# Designing a minibinder against YchF

The target is the bacterial ribosome-binding ATPase YchF.

Target sequence: MLGLISFLTAGEPEVRAWTIRRGTHAVDAAGAIHSDIRRGFIRAETVSYDHFREAGNMAKAKEKGWVRLEGKDYVVQDGDMLLFRFNV

Starting binder sequence: METRLEEIRRLARELYGDNWPLPASSEKVVLVIKEADGYSILFVAQADPETGETYEDALQRAIDVLKRAQ

Folding the sequences together gives this model.
Amino acid sequence: MLGLISFLTAGEPEVRAWTIRRGTHAVDAAGAIHSDIRRGFIRAETVSYDHFREAGNMAKAKEKGWVRLEGKDYVVQDGDMLLFRFNV
Amino acid sequence: METRLEEIRRLARELYGDNWPLPASSEKVVLVIKEADGYSILFVAQADPETGETYEDALQRAIDVLKRAQ
Repeated sequence: MLGLISFLTAGEPEVRAWTIRRGTHAVDAAGAIHSDIRRGFIRAETVSYDHFREAGNMAKAKEKGWVRLEGKDYVVQDGDMLLFRFNV
Repeated sequence: METRLEEIRRLARELYGDNWPLPASSEKVVLVIKEADGYSILFVAQADPETGETYEDALQRAIDVLKRAQ
């Protein structure tokens, strides 16, 4: 692969995958969705792929304390579930 | 006749008020929901080459999401 990874976003009713380059910061991953989300970035609420798979859903991951609050400079890891918080 | 995008704006206004943000660009619309601090993504309406869904199909799903919230 050409150094590409995927991150996931969750929403009702879908989980969606987004392709980015390895080494991409969370703020720039938000920009892959929409520039307004990058511009207004507050944080990425993050669950690793392994923790999400073990928890089964976001509610369980939150109960287990596996949701991390990551800032704009967080380097996204392959398979991360990212829930962006932003101003508009 | 109202376009799907116009219907989305109308439904969001009915649910969330006149100043509800609707991030949009060419053939992509982001539905947001208000949180305690800021907004989060509810739904991204955009064509999906992995599933074959068109932009208009995605807009219809966005409409369905908003109608369920009523």

All structures and effects on binding described here are computed rather than measured.

## Variant 1

Binder Y39 pairs backbones with target F86 and packs against F86 and V88, while binder R61 forms a salt bridge with target E14. Binder P23 and L42 only graze the surface. What do P23N, Y39W, L42N and R61H do together?

Predicted binding is much weaker, so the starting design remains the reference, the best so far. No reliable complex emerges. Histidine probably cannot maintain the salt bridge, and tryptophan may crowd the backbone pairing.

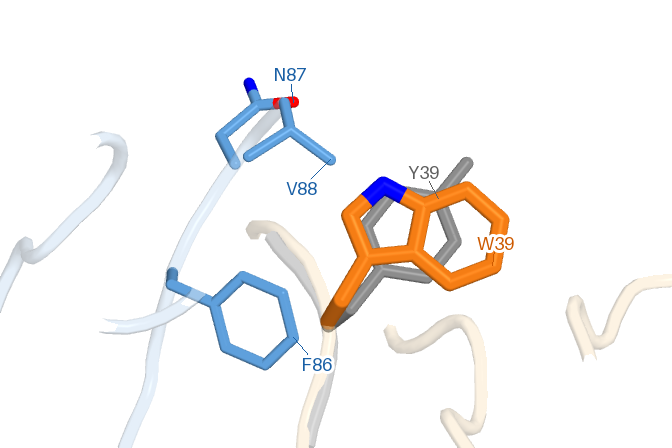
Y39W beside target F86, N87 and V88, with the old side chain gray, the new one orange and target residues blue. Only one of the repeated predictions is pictured each time, with dashes for its possible hydrogen bonds; only those that persist from model to model count as bonds in the text.

## Variant 2

Binder K28 hydrogen-bonds to the target's I33 backbone, and binder Q46 to target R16. Binder Y39 and V44 rest against target F86 and W18, respectively. How does a variant with K28E, Y39F, V44W and Q46D fare?

It is strongly disfavored by the calculation and has no dependable placement. Glutamate cannot donate lysine's hydrogen bond, and tryptophan may be too bulky beside target W18.

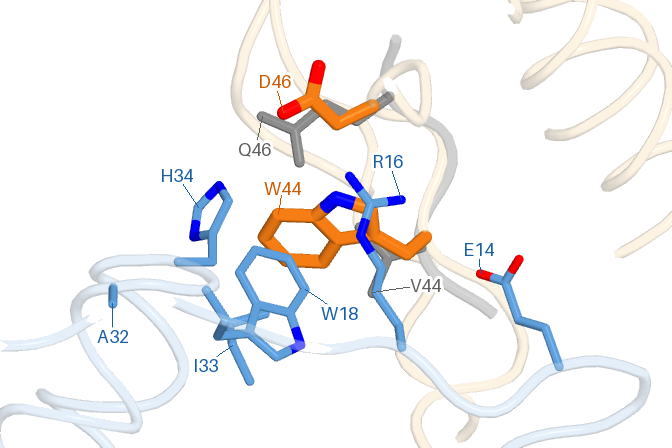
V44W and Q46D, overlaid on the reference pose, near target R16 and W18.

## Variant 3

Binder I41 sits against hydrophobic target residues I33, I37 and F86, and binder K28 bonds to the target backbone. Binder A24 and L42 are peripheral. What follows from A24L, K28D, I41V and L42H?

The set is predicted to be highly deleterious, leaving the binding geometry uncertain. Valine may underfill the hydrophobic patch, while aspartate removes a hydrogen-bond donor.

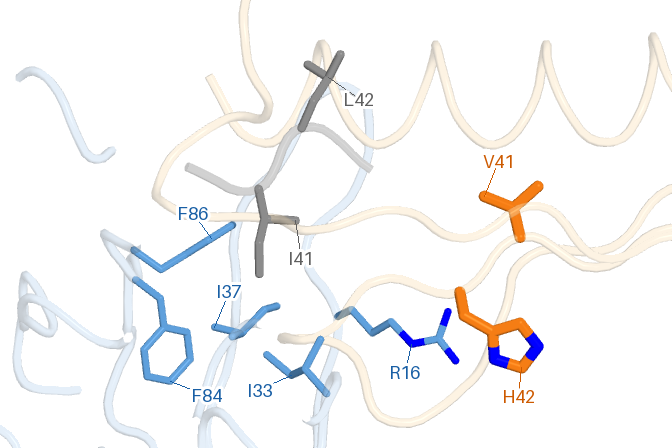
I41V and L42H on the reference pose, with target R16, I33, I37 and F86.

## Variant 4

Binder K28 reaches target I33, binder Y39 covers target F86 and V88, and binder L42 skims target G11 and E12. What is the effect of K28D, Y39V and L42F?

Predicted binding is far weaker, and no trustworthy contacts can be assigned. Charge reversal at 28 and loss of the ring at 39 are plausible causes, but no substitution is tested alone.

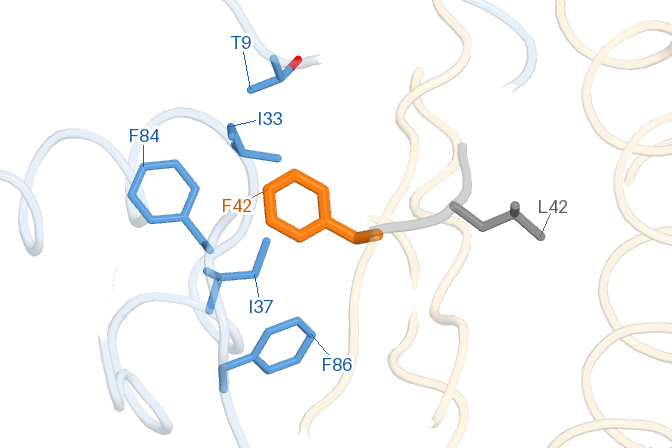
L42F with target T9, I33, I37, F84 and F86.

## Variant 5

Binder V32 contacts target F86, and binder Q46 hydrogen-bonds to target R16, which binder A47 brushes. How do V32K, Q46M and A47Y compare with the reference?

The calculation heavily disfavors them and finds no convincing arrangement. One possible cost is placing a charged lysine against the nonpolar ring of target F86.

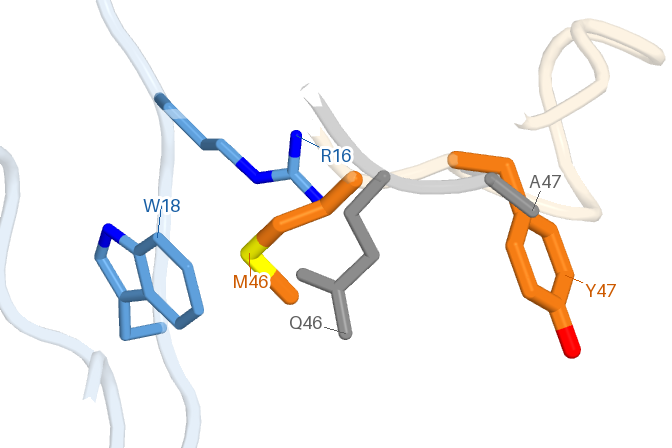
Q46M and A47Y on the reference pose, beside target R16 and W18.

## Variant 6

Binder K28, F43 and R61 engage target I33, P13 and E14, respectively, while binder P23 lightly touches target H34 and D36. What happens with P23V, K28M, F43P and R61N?

Predicted binding is much weaker, with the pose unresolved. Proline may distort the binder's third strand, which runs along the target, and two positive side chains that made polar contacts are gone.

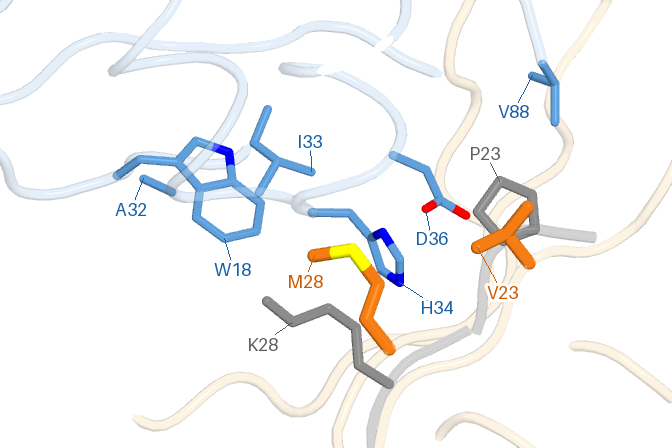
P23V and K28M on the reference pose, near target I33, H34 and D36.

## Variant 7

Binder Q46 hydrogen-bonds to target R16, whereas binder S25, L42 and A47 make only glancing contacts. Do S25G, L42I, Q46Y and A47G alter the prediction?

They are predicted to be very deleterious. Without a credible complex, contacts cannot explain the loss, though two new glycines may loosen the binder's fold.

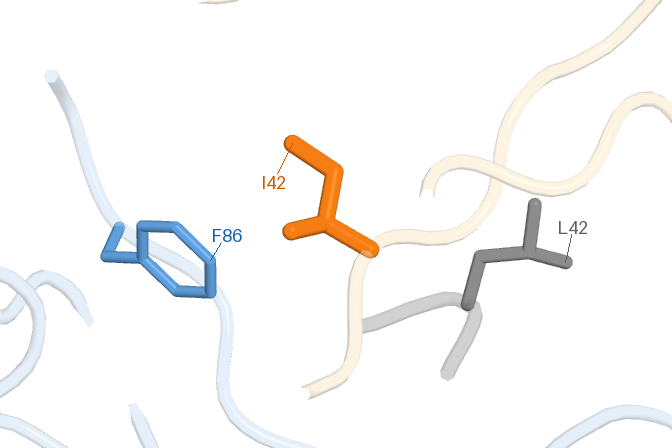
L42I on the reference pose, with target F86.

## Variant 8

Binder I41 occupies the target's I33, I37 and F86 patch, with binder S40 at its margin. Binder K28 and F43 meet target I33 and P13. What results from K28L, S40A, I41D and F43I?

The variant is strongly disfavored by the calculation and cannot be placed reliably. I41D is a likely contributor, because burying a carboxylate among hydrophobic groups strips away its water without compensation.

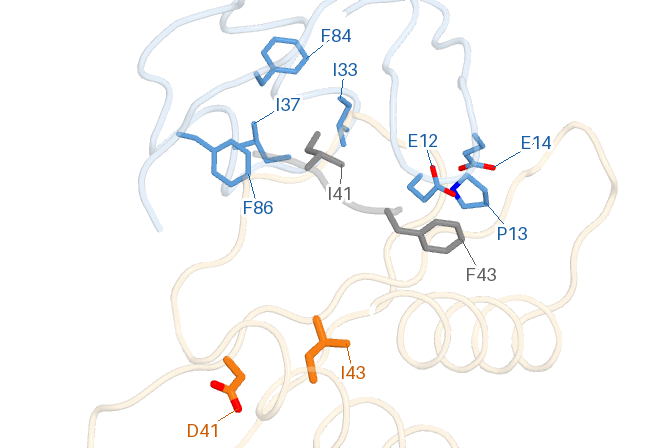
I41D and F43I on the reference pose, with target P13, I33, I37 and F86.

## Variant 9

Binder Y39 lies against target F86 and V88, binder S25 grazes target H34, and binder L42 borders target G11 and E12. Where do S25K, Y39I and L42K lead?

Predicted binding is far weaker, with no well-defined complex. Isoleucine suits a strand but may not replace tyrosine's broad packing surface, and the added lysines could also contribute.

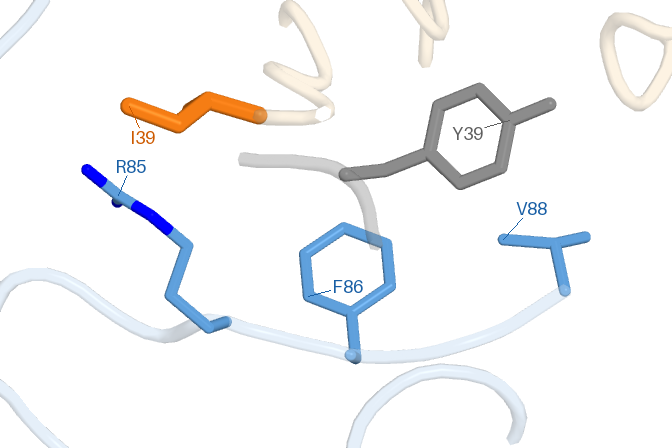
Y39I on the reference pose, beside target R85, F86 and V88.

## Variant 10

Binder E35 leans on target R85 and binder F43 on target P13, while binder E53 and A62 have no persistent target partners. What do E35D, F43E, E53I and A62L bring?

Together they are predicted to be highly deleterious, and the docking is uncertain. A glutamate at 43 may be repelled by nearby target E12 and E14.

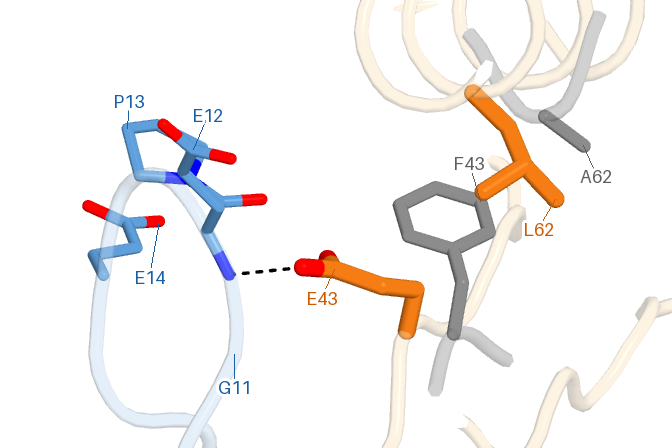
F43E and A62L near target G11, E12, P13 and E14.

## Variant 11

Binder P23 and A24 scarcely reach target H34. Binder K28 hydrogen-bonds to the target's I33 backbone, and binder Q46 to target R16. How do P23L, A24I, K28R and Q46M fare?

Predicted binding is stronger, and this variant becomes the reference. Binder L23 nestles against target H34, D36, I37 and F86, and the backbone of binder I24 hydrogen-bonds to target H34. Binder R28 bonds to the backbones of target A32 and I33, while binder M46 trades a hydrogen bond for packing against target R16 and W18. Elsewhere, target E12 gains packing from binder F43 and a salt bridge with binder R68.

Leucine probably extends the hydrophobic contact, and arginine's branched head can span neighboring carbonyls. The four substitutions share the credit.

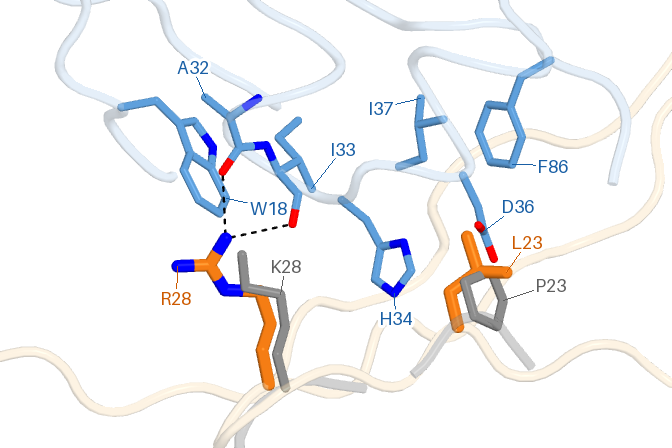
P23L and K28R with target A32, I33, H34, D36, I37 and F86.

## Variant 12

Binder I24 and V30 both contact target H34, and binder R28 bonds to the target backbone at A32 and I33. What comes of I24P, R28S and V30G?

The calculation strongly disfavors them, giving no secure pose, and the reference stands. Proline has no backbone NH to donate, serine is probably too short to replace arginine, and glycine may destabilize the second strand.

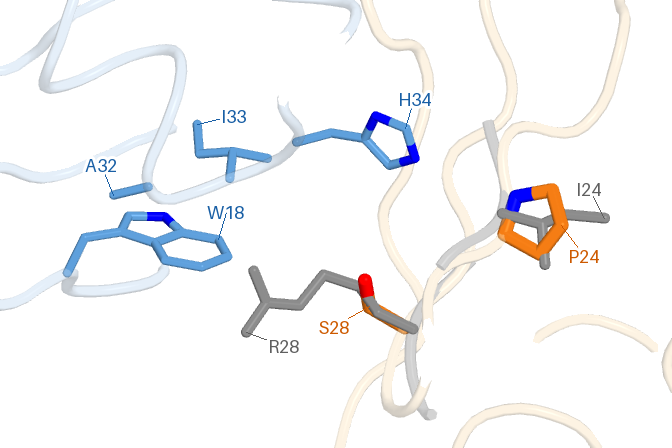
R28S and I24P on the reference pose, near target A32, I33 and H34.

## Variant 13

In the reference, binder P21 rests on target V88, binder L42 skims target G11 and E12, and binder E53 lies in a loop without lasting target contact. What is the effect of P21A, L42F and E53I?

They are predicted to be beneficial, and all three enter the reference. Binder F42 packs against target E12 and pairs backbones with it. Binder A21 only brushes target V88, and binder I53 remains uninvolved. Binder E35 switches from packing to a salt bridge with target R85, the binder's V44 backbone bonds to target R16, and binder V30 loses its packing on target H34.

The third strand may now sit better against the target. L42F and E53I also occur in disfavored variants 4 and 10, so the accompanying residues appear to matter.

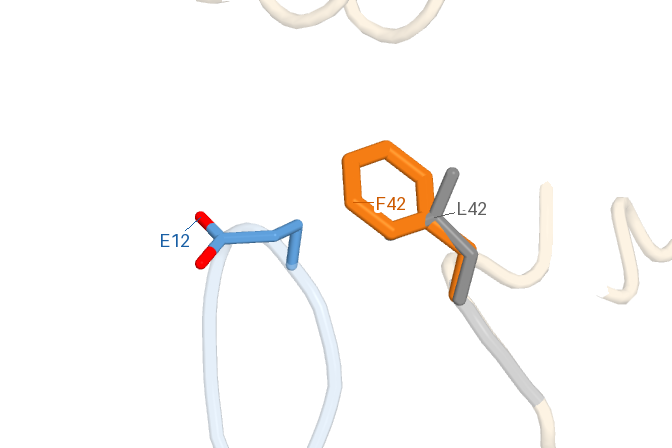
L42F beside target E12.

## Variant 14

Binder L23 and R28 engage the target between A32 and I37. Binder Y39 covers target F86 and V88, and binder M46 covers target R16 and W18. What follows from L23F, R28K, Y39E and M46Q?

Predicted binding is much weaker, without a reliable complex. Two substitutions restore starting residues and may forfeit the added contacts, while glutamate at 39 puts charge against a nonpolar surface.

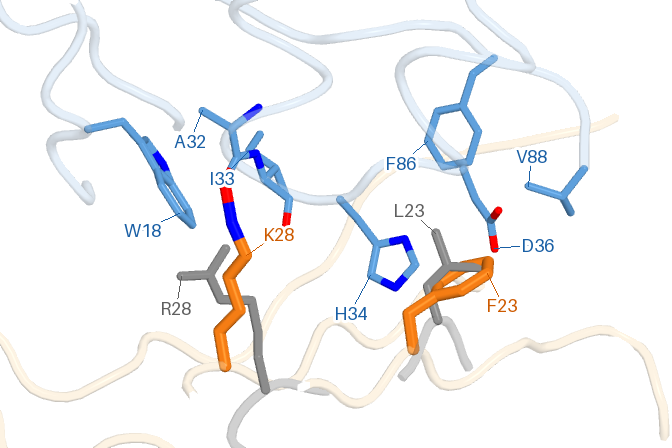
L23F and R28K with target A32, I33, H34 and D36.

## Variant 15

Binder E35 forms a salt bridge with target R85, and binder F42 and F43 both lie against target E12. How does the calculation treat E35Q, F42N and F43N?

It disfavors them heavily and leaves the pose in doubt. Glutamine lacks the charge for a salt bridge, and consecutive asparagines, which are poor strand formers, may disturb backbone pairing with the target.

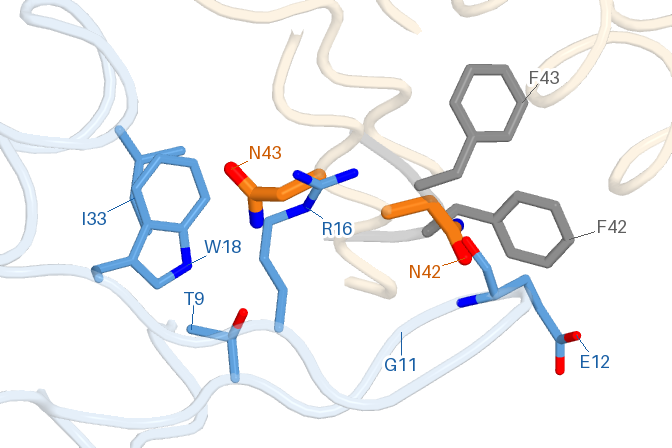
F43N and F42N on the reference pose, near target G11, E12 and R16.

## Variant 16

Binder R28 bonds to the backbones of target A32 and I33, and binder G38 grazes target I42 and F86. Binder S40 and F42 contact target R85 and E12, respectively. What do R28Y, G38Y, S40F and F42S do?

They are predicted to be highly deleterious, so the reference is unchanged. Binder Y28 packs against target W18 and I33, keeping the bond to I33 but losing that to A32. Binder Y38 meets target I42 and R85, binder F40 meets target L83 and R85, and binder Y39 adds target N87. Binder S42 retains only the backbone pairing.

The salt bridges from binder E35 and D37 to target R85 and R43 both disappear. The new aromatic packing apparently fails to offset these losses.

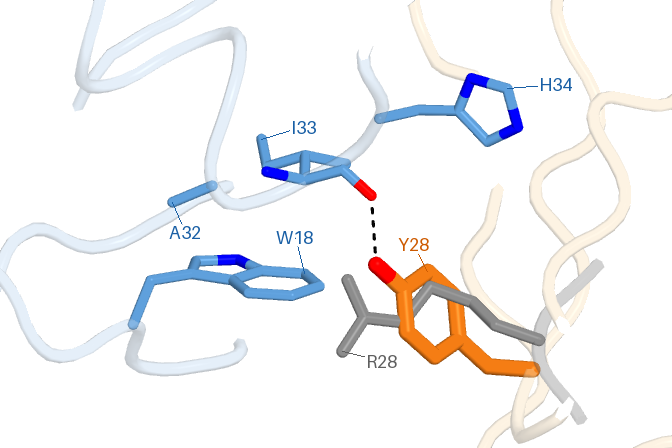
R28Y with target W18, A32, I33 and H34.

## Variant 17

Binder V32 touches target F86, binder G38 hardly reaches target I42 and F86, and binder F43 rests on target E12. What happens with V32A, G38E and F43S?

The variant is favored by the calculation and becomes the reference. Binder E38 packs against target I42 and R85, forms salt bridges with target R43 and R85, and bonds to R85 through its own backbone. Binder E35 and D37 lose their bridges. Binder A32 still touches target F86, and binder S43 hydrogen-bonds to the target's E12 backbone. Binder A21, L23 and R28 gain packing with target V88, F86 and W18, respectively.

One glutamate serving both arginines may suit this basic patch better than the earlier arrangement, though its contribution is not isolated.

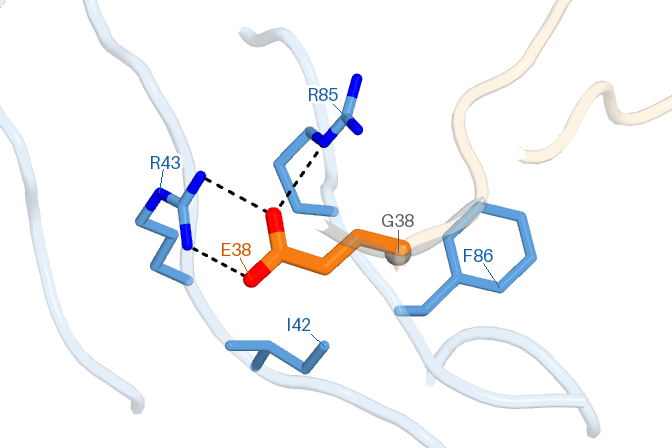
G38E among target I42, R43, R85 and F86.

## Variant 18

Binder L23 and I24 engage target H34, and binder Y39 pairs with target F86. Binder V44 packs against target R16 and W18, with a backbone hydrogen bond to R16. What results from L23I, I24A, Y39I and V44P?

Predicted binding is far weaker, and the reference is retained. The binder adopts a different pose: its I23 meets target S6 and L8, and its I39 contacts target A10 and M58, pairing backbones with M58. Binder A24 has no stable contact, and binder P44 grazes target R53. Proline may disrupt the third strand enough to help displace the original interface.

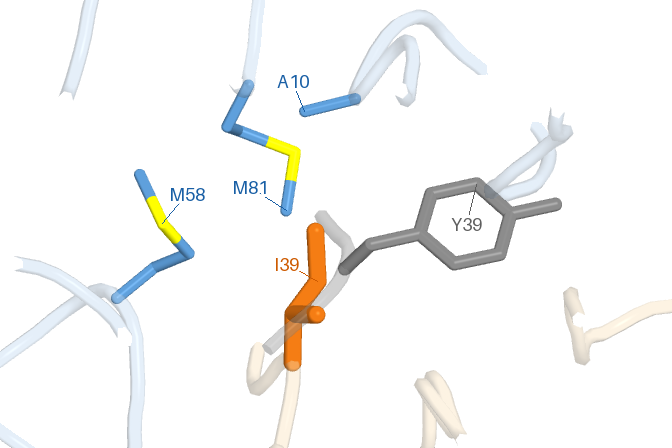
Y39I near target A10, M58 and M81, with the old binder overlaid on the new pose.

## What this target wants from a binder

Variant 17 is the best design, with predicted binding far stronger than at the start and a confidently modelled interface. It carries the substitutions of variants 11, 13 and 17.

Final binder sequence: METRLEEIRRLARELYGDNWALLISSERVVLAIKEADEYSIFSVAMADPETGITYEDALQRAIDVLKRAQ

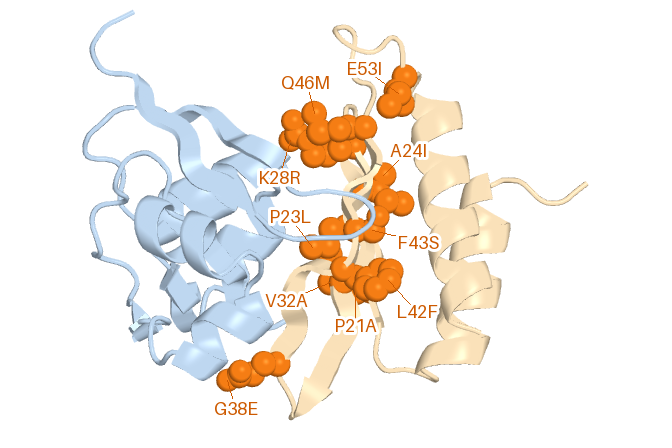
The final complex, with the target pale blue, the binder pale orange and side chains that differ from the start as orange spheres.

The predictions favor an intact third strand, with binder positions 39 and 42 pairing backbones with target F86 and E12. Tyrosine and phenylalanine fill these positions in the best design. Hydrophobic binder L23 and I41 cover the patch around target I37 and F86, while binder V44 and M46 cover target R16 and W18.

Around this core, the favored combination places arginine at binder position 28 against the backbone of target A32 and I33, and glutamate at binder position 38 between target R43 and R85. Small side chains can suffice at binder positions 32 and 43.

The predictions argue against proline in the third strand, charge at binder positions 32, 39 or 41, acids at 28 or 43, and giving up the salt bridges for aromatic bulk. Every variant replacing binder Y39 or I41 is disfavored. Because substitutions always come in groups, these preferences for individual positions remain inferences.